User: Which surface of the bacterial DUF2007 domain-containing protein does this antibody Fv cover?

Target: MLKAVTLAEIEKIFTVIERHGLSREAVVIPLRPAAPGTVNMLANGKLEIVVDSQVPIDDWLATLDANITALMAEDGKR

Starting Fv: VH: EVQLQQSGAELVKAGASVKLSCPASGLSFTQAYMHWVKQRPEQGLEWIGRIELKNGETKFDPKFQGKATITADTSSNTAYLQLSSLTSEDTAVYYCARLGIMGFKYWGQGTTLTVSS VL: DIQMTQSSSSFSVSLGDRVTITCKATEDVEGIVAWYQQKPGSAPRLLISGAKKLQTGVPSRFSGSGSGKDYTLSITSLQTEDVATYYCQQMDDDVVTFGGGTKLEIK

Modelled complex:
């Protein structure tokens, strides 16, 4: 089943990103979602955000927020 | 606490090879990129290359192709820079640096390499 | 390969000055620009990422701006501890290039 990420979903993702102090230029959001959704650092230092294909966006935003928090906390404790 | 504690200073003869180490602590080693940067005395910063720590994939500035090899060992959380066929042009401080969001956030203290004839 | 040119290799400055350091890329680098401070005997310190994002612990007198090919680092009200060499960096397309550096010296 093919489902593309919508503009509305992208704008919700940007709201989460901006709460972490990241600009929209810091992220790449592929239009094709996947299961599971992911947040990865790219070689140029941008974050790739692959939207989850199976979790409604409003529910998945909490997972996204937690993943970004973890990426930005690079102290390596525990 | 994040630390990149590079190996100590090296004095090596021209024509030989050297392997510099960058042990890391306080960082997730397997989901990161490690970079190596050269700085000759009284000169600017030169990017050598990087390794993706998850899969060992490397990329280099073309002028370091054939000069530099970058490797990593996940069991010891250490990245390495090997330099071959050393000349006086290789005398420099070599830094390891960890990629953060659109910038090198963590830097080692640098390793001074001196190449003697 | 993208080149990064800092227009001045050194500035003579006074405490309290506003200092502006410019960096020009040969191609559009999409705002993937960082600024570093380096003092003698020490590793570089990241000041600004993504052209404009001030790093935690960096004083608010530092700021970054620019887009496309033209980027600036500004220091308002220069302090003694700001005497250092400053480098710009791009990493568009997974290749990294540094500017040549700009050294600040107190007159």
């Amino acid at each position: 089943m093919l489902k593309a990420v919508t503009l509305a979903e992208i704008e919700k993702i940007f709201t989460v990103i901006e709460r972490h102090g990241l600009s929209r230029e810091a992220v790449v959001i592929p239009l094709r979602p996947a299961a599971p959704g992911t947040v990865n650092m790219l070689a140029n230092g941008k974050l790739e955000i692959v939207v989850d294909s199976q979790v409604p966006i409003d529910d998945w935003l909490a997972t996204l927020d937690a993943n970004i928090t973890a990426l930005m906390a690079e102290d390596g404790k525990r | 606490e994040v630390q990149l504690q590079q190996s100590g200073a090296e004095l090596v003869k021209a024509g030989a090879s050297v392997k510099l180490s960058c042990p890391a602590s306080g960082l997730s080693f397997t989901q990161a990129y490690m970079h190596w940067v050269k700085q000759r005395p009284e000169q600017g910063l030169e990017w050598i290359g990087r390794i993706e720590l998850k899969n060992g994939e490397t990329k280099f500035d073309p002028k370091f192709q054939g000069k530099a090899t970058i490797t990593a060992d996940t069991s010891s959380n250490t990245a390495y820079l090997q330099l071959s066929s050393l000349t006086s042009e290789d005398t420099a401080v070599y830094y390891c640096a960890r990629l953060g969001i659109m910038g090198f956030k963590y830097w080692g203290q640098g390793t001074t390499l001196t190449v003697s004839s | 390969d993208i080149q990064m040119t800092q227009s001045s290799s050194s500035f003579s400055v006074s405490l309290g000055d506003r200092v502006t350091i410019t960096c020009k890329a040969t191609e559009d680098v999409e705002g993937i620009v960082a600024w570093y401070q380096q003092k003698p005997g020490s590793a570089p310190r990241l000041l600004i990422s993504g052209a404009k994002k001030l790093q935690t612990g960096v004083p608010s007198r530092f700021s970054g701006s620019g887009s496309g090919k033209d980027y600036t680092l500004s220091i308002t009200s220069l302090q003694t501890e700001d005497v250092a060499t400053y480098y710009c960096q791009q990493m568009d397309d997974d290749v990294v290039t540094f500017g040549g550096g700009t050294k600040l010296e107190i007159k």

Advisor: It covers the strand-and-loop segment from M41 to K46, a patch around L22 and A26, and the helix carrying E74. Numbering is sequential along each chain. Antibody residues are marked VH or VL, and unmarked ones belong to the target. All structures and binding effects here are computed, not measured.

User: What happens with VH E52D, VL I32V and VL V95P together?

Advisor: Predicted affinity is higher, and this mutant becomes the current lead. The smaller valine in CDR-L1 keeps N44 but lets go of K46, while the other two positions make no lasting contact before or after. VL K53 also leaves G21, and VL D94 leaves A43. These contacts don't explain the gain.

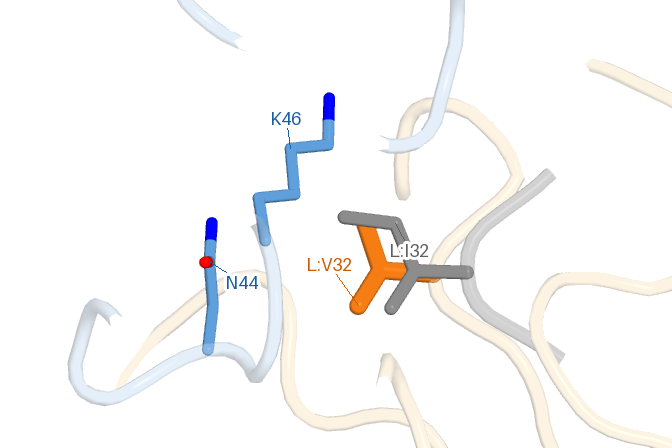
VL I32V near N44 and K46, with the old side chain gray, the new one orange and target residues blue. Here and below, any dashes link polar atoms that lie close in one sampled model; the text goes by what most predictions agree on, which may be fewer bonds.

User: And adding VL K53R?

Advisor: It is predicted to bind more tightly, so the swap is kept. The CDR-L2 lysine only grazes G21, whereas arginine lies against L22 and forms a salt bridge with D75. Its longer reach and broad charged tip probably let it serve a hydrophobic and an acidic neighbor at once.

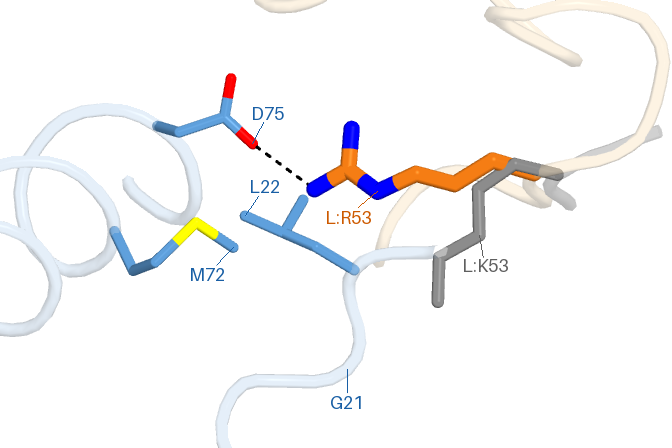
VL K53R beside G21, L22, M72 and D75.

User: What does VH G100D do?

Advisor: The modelled interaction gets much weaker. This CDR-H3 glycine sits close to M41, G45 and D75. Aspartate adds no firm contact, and VH R98 and VH Y106 lose their bonds to E74. Added bulk and negative charge near an acidic helix are plausible causes.

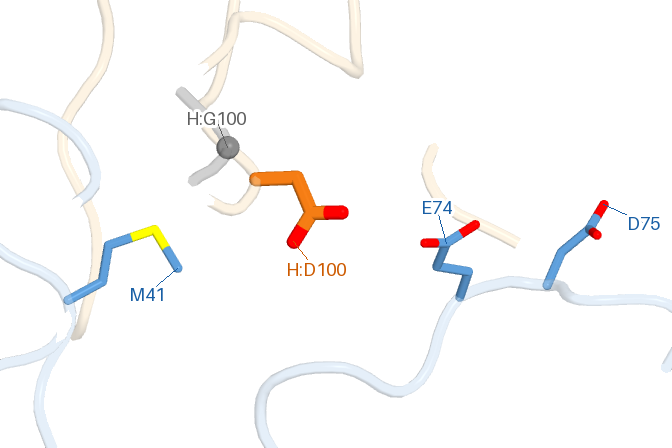
VH G100D with M41, E74 and D75.

User: How about VH L27Q, VL R53S and VL D92Q?

Advisor: Predicted affinity is lower. Glutamine gives up the CDR-H1 leucine's contact with E74, and serine reaches neither L22 nor D75. VL position 92 stays marginal to N44. New CDR-H1 contacts with M41 apparently fail to compensate.

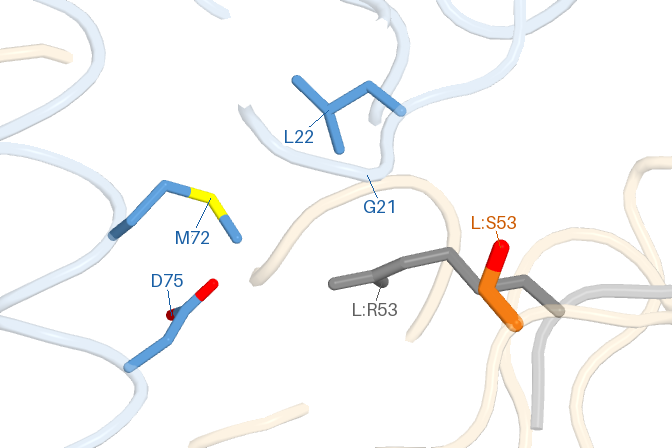
VL R53S near G21, L22 and D75.

User: Next, VH R50L, VH R98G and VH G100F?

Advisor: This mutant is predicted to bind more weakly. Phenylalanine rests against L71 and D75, but glycine removes the VH R98 salt bridge to E74, and VH Y106 loses K77. VH position 50 skims A43 either way. Filling the space beside the helix may displace neighboring contacts.

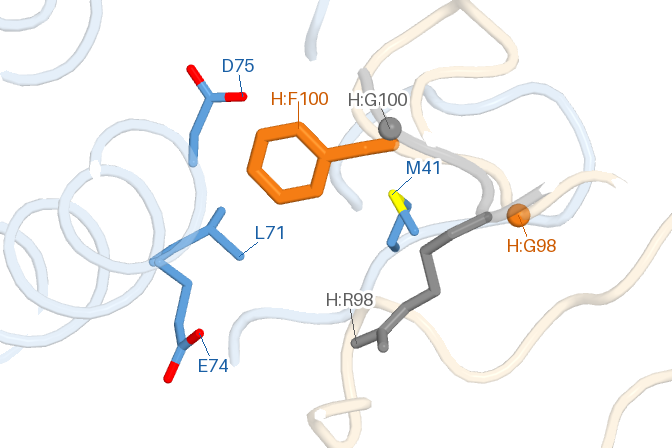
VH G100F and VH R98G with M41, L71, E74 and D75.

User: What of VH R50N, VH R98Y, VH K105T and VL R53S?

Advisor: The modelled interaction gets weaker. Tyrosine trades the E74 salt bridge for a hydrogen bond, threonine hydrogen-bonds to D75, and asparagine loses a faint touch on A43. Serine again abandons L22 and D75, while VH Y106 leaves K77 and R78. Neutral hydrogen bonds may be poor substitutes for charge pairs here.

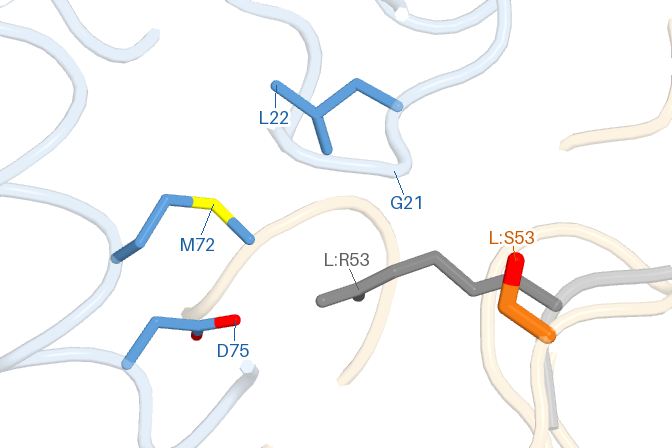
VL R53S alongside L22, M72 and D75.

User: Suppose the swaps are VH L27Y, VH Y33R and VH K105Y?

Advisor: Predicted affinity is far lower. VH Y27 hardly reaches E74. Arginine in CDR-H1 hydrogen-bonds to the M41 backbone and keeps A43, but loses the original ring's contact with L42. VH Y105 settles against D75 and G76, yet VH I101 leaves D75, so contacts are reshuffled on both sides of the site.

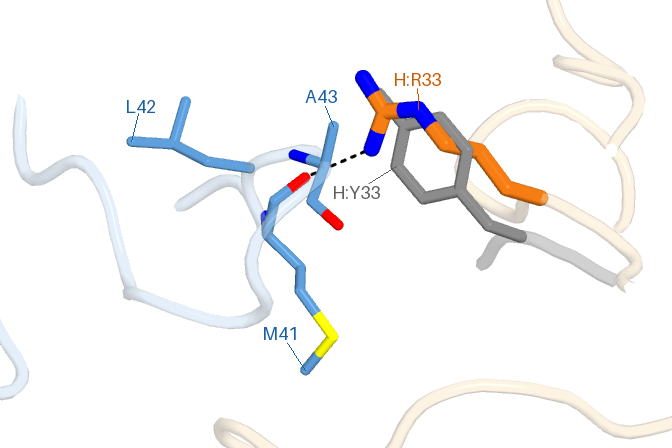
VH Y33R facing M41, L42 and A43.

User: And VH Y33F, VH R50I, VH Y106M and VL V32Y?

Advisor: That combination is predicted to bind much more weakly. Methionine loses everything VH Y106 provides: hydrogen bonds to the E74 and K77 backbones and contact with K77 and R78. Phenylalanine loses L42, and isoleucine stays peripheral. VL Y32 gains backbone hydrogen bonds at N44 and G45, but VH L99 shifts off M41 and A43.

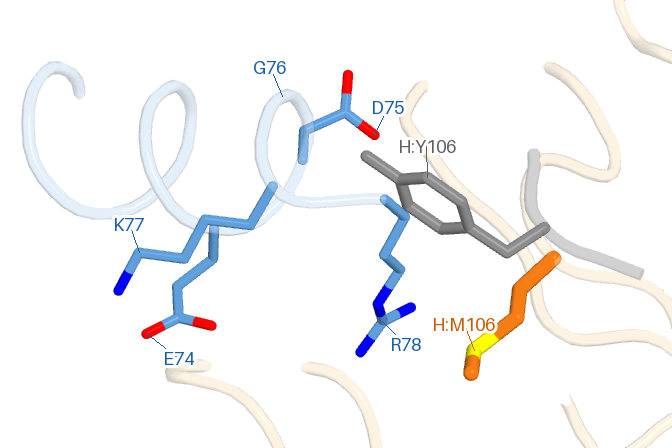
VH Y106M and the stretch from E74 to R78.

User: What about VH Q31R alone?

Advisor: Predicted affinity is essentially unchanged, and the swap is not kept. Neither side chain engages the target steadily. The salt bridge between VH R98 and E74 disappears too, suggesting that it is not decisive by itself.

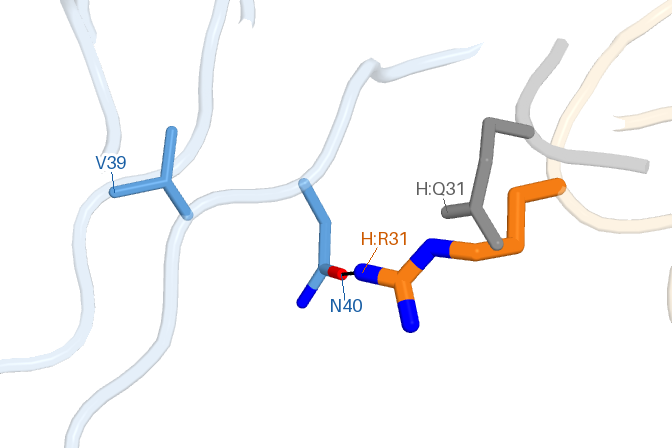
VH Q31R with V39 and N40.

User: How do VH Y33W, VH L99Y, VH G100R and VL V32L fare?

Advisor: The modelled interaction gets far weaker. Arginine forms salt bridges with E74 and D75, tryptophan adds M41, and VL L32 adds K46. However, VH Y99 trades M41 and A43 for N44, VH I101 leaves L22, and VH M102 loses its backbone hydrogen bond to G45. The larger side chains may unseat CDR-H3 despite the complementary charge.

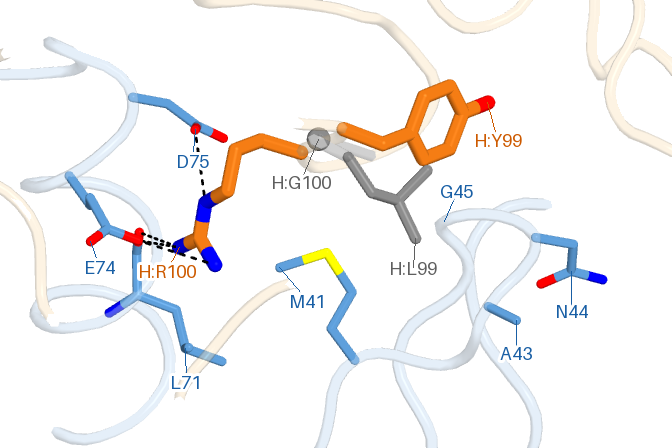
VH L99Y and VH G100R amid M41, N44, G45, E74 and D75.

User: What follows from VH L27Y, VH Y33A and VL D92N?

Advisor: Predicted affinity is lower. Alanine is too short to cover L42 and A43, and VH Y27 again only brushes E74. Asparagine gains a hydrogen bond to K46, which seemingly cannot offset the lost packing.

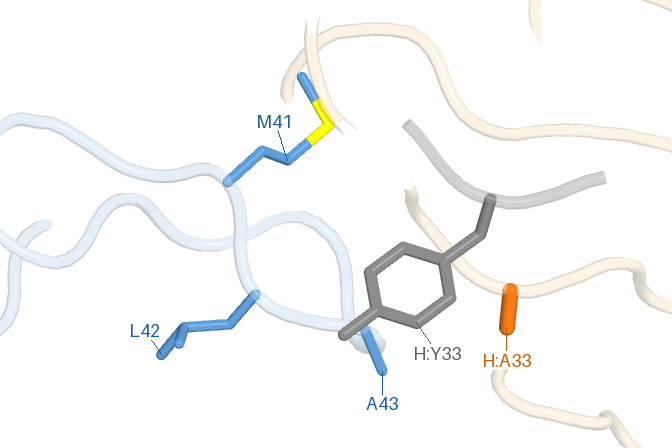
VH Y33A opposite M41, L42 and A43.

User: And the single swap VL T56I?

Advisor: The modelled interaction stays about as strong, so the current lead stands. Isoleucine in CDR-L2 turns a glancing contact with G76 into a firmer one, while VH R98 loses its E74 bridge. Extra hydrophobic contact at this edge seems to offer little.

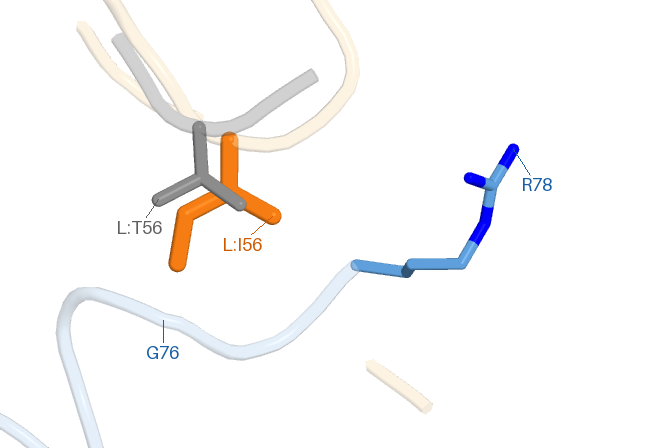
VL T56I near G76 and R78.

User: What about VH L99M, VH Y106N, VL R53N and VL T56R?

Advisor: This mutant is predicted to bind more weakly. Both asparagines fall short: VH N106 loses E74, K77 and R78, and VL N53 loses L22 and D75. Methionine exchanges A43 for N44, and VL R56 finds no partner. VH R98 moves its bridge from E74 to D75.

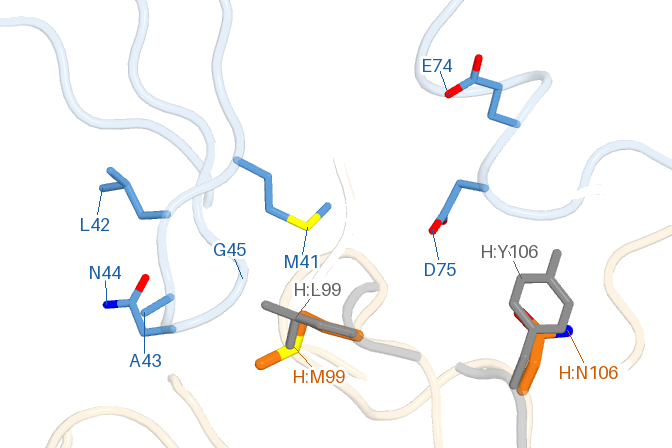
VH L99M and VH Y106N with M41, A43, N44, E74 and D75.

User: What does VL T56V do?

Advisor: Predicted affinity holds roughly level, and threonine stays. Valine, similar in shape but without the hydroxyl, grazes R78 instead of G76, while VH Y106 slips off R78. The position appears tolerant of such swaps.

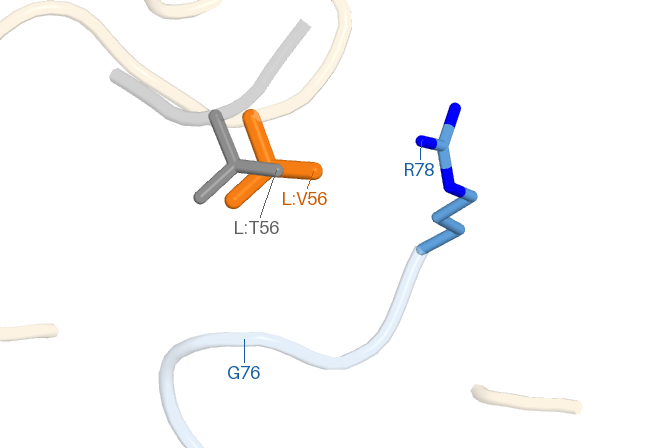
VL T56V beside G76 and R78.

User: And VH G26W, VH L99M, VH M102L and VH K105E?

Advisor: Predicted affinity is much lower. The swaps at VH 99 and 102 preserve their contacts, so suspicion falls on the others. Tryptophan loses the glycine's backbone hydrogen bond to K77. Glutamate puts negative charge beside D75, where repulsion is likely, and the VL R53 bridge to D75 disappears.

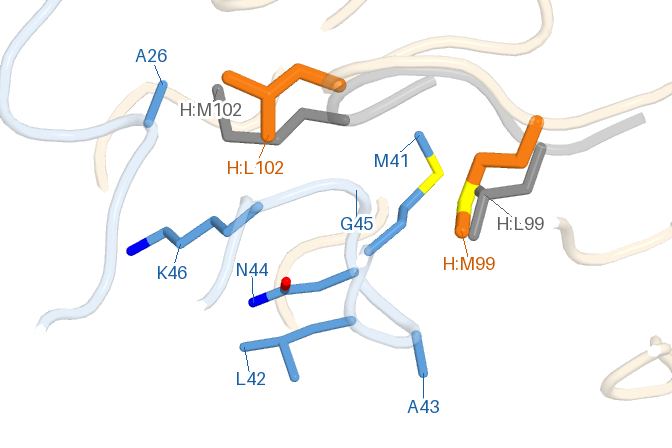
VH M102L and VH L99M with A26, M41, A43, G45 and K46.

User: How about VH K105R, VL E30T and VL R53M?

Advisor: The modelled interaction gets weaker. Methionine keeps L22 and adds A26, but cannot form a salt bridge with D75. The other two positions make only faint contacts before and after. This suggests that VL R53 contributes through charge as well as packing.

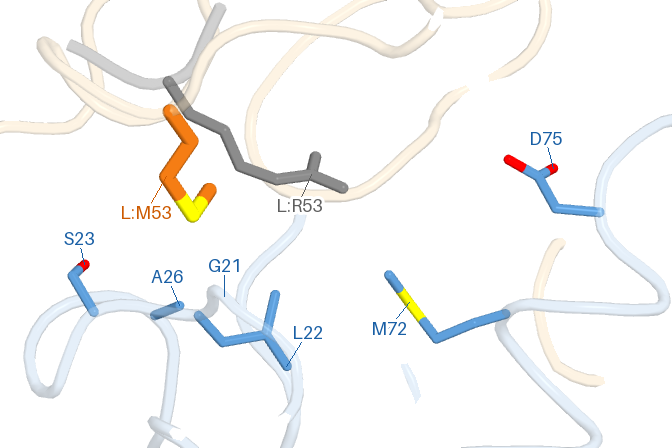
VL R53M near L22, A26 and D75.

User: What happens with VH Q31R, VL E30D, VL G31F and VL M91L?

Advisor: This mutant is predicted to bind more tightly and becomes the current lead. In CDR-L1, aspartate turns a faint approach to K46 into a salt bridge, and phenylalanine lies against E25, which glycine never reaches. Leucine keeps N44, and arginine just brushes A70 and L71. Since VH Q31R alone changes little, the CDR-L1 pair is a plausible source of the gain, though neither is tested separately.

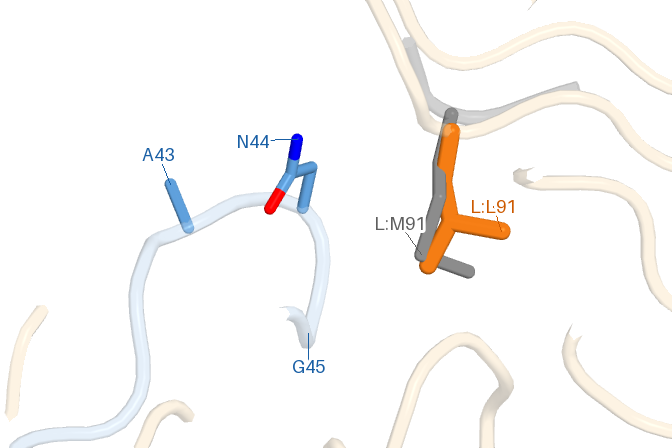
VL M91L with A43, N44 and G45.

User: And VH S28N, VH L53T, VH G100E and VL F31G?

Advisor: Predicted affinity is far lower, so none is kept. Asparagine loses the serine's backbone hydrogen bond to E74, VL G31 gives up E25, and VH position 53 stays out of contact. Glutamate gains no firm partner, while VH K105 and VH Y106 lose their hydrogen bonds to the target backbone. This resembles VH G100D, although all four swaps could contribute.

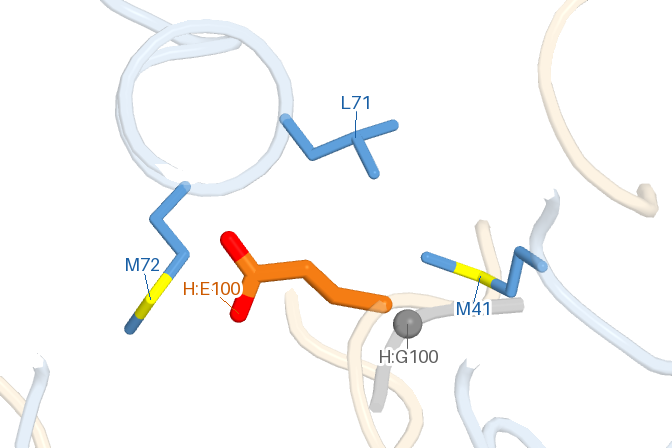
VH G100E near M41, L71 and M72.

User: Which design comes out best overall?

Advisor: It carries VH Q31R and E52D, with VL E30D, G31F, I32V, K53R, M91L and V95P. Its predicted affinity is far higher than that of the starting Fv, and its interface is modelled with confidence.

Final Fv: VH: EVQLQQSGAELVKAGASVKLSCPASGLSFTRAYMHWVKQRPEQGLEWIGRIDLKNGETKFDPKFQGKATITADTSSNTAYLQLSSLTSEDTAVYYCARLGIMGFKYWGQGTTLTVSS VL: DIQMTQSSSSFSVSLGDRVTITCKATEDVDFVVAWYQQKPGSAPRLLISGAKRLQTGVPSRFSGSGSGKDYTLSITSLQTEDVATYYCQQLDDDPVTFGGGTKLEIK

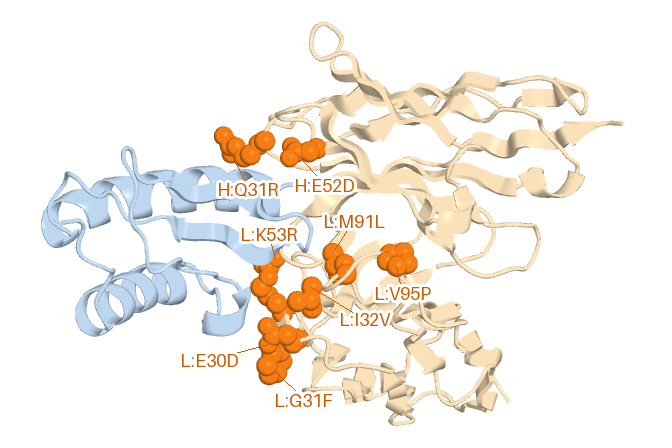
The final complex, with the target pale blue, the binder pale orange and side chains that differ from the start as orange spheres.

User: So what does this target want from a binder?

Advisor: The predictions favor a hydrophobic CDR-H3 core. VH L99 covers M41, A43 and G45, VH I101 meets L22, L71 and M72, and VH M102 covers A26 and K46 while pairing backbones with G45. They favor glycine at VH 100, since every mutant with a side chain there has lower predicted affinity, whether it is acidic, basic or aromatic.

Around that core, they favor tyrosine at VH 33 for L42 and A43, and at VH 106 for the E74 and K77 backbones. VH G26, L27 and S28 hold the same end of the target. The acidic helix suits positive partners, most clearly VL R53, which spans L22 and D75, along with VH R98 and K105. In CDR-L1, aspartate facing K46 and an aromatic ring against E25 are favored as part of a group, with VL V32 and L91 flanking N44.

The predictions argue against acidic side chains near D75, shortening VL R53, replacing either tyrosine, and adding contacts that dislodge CDR-H3.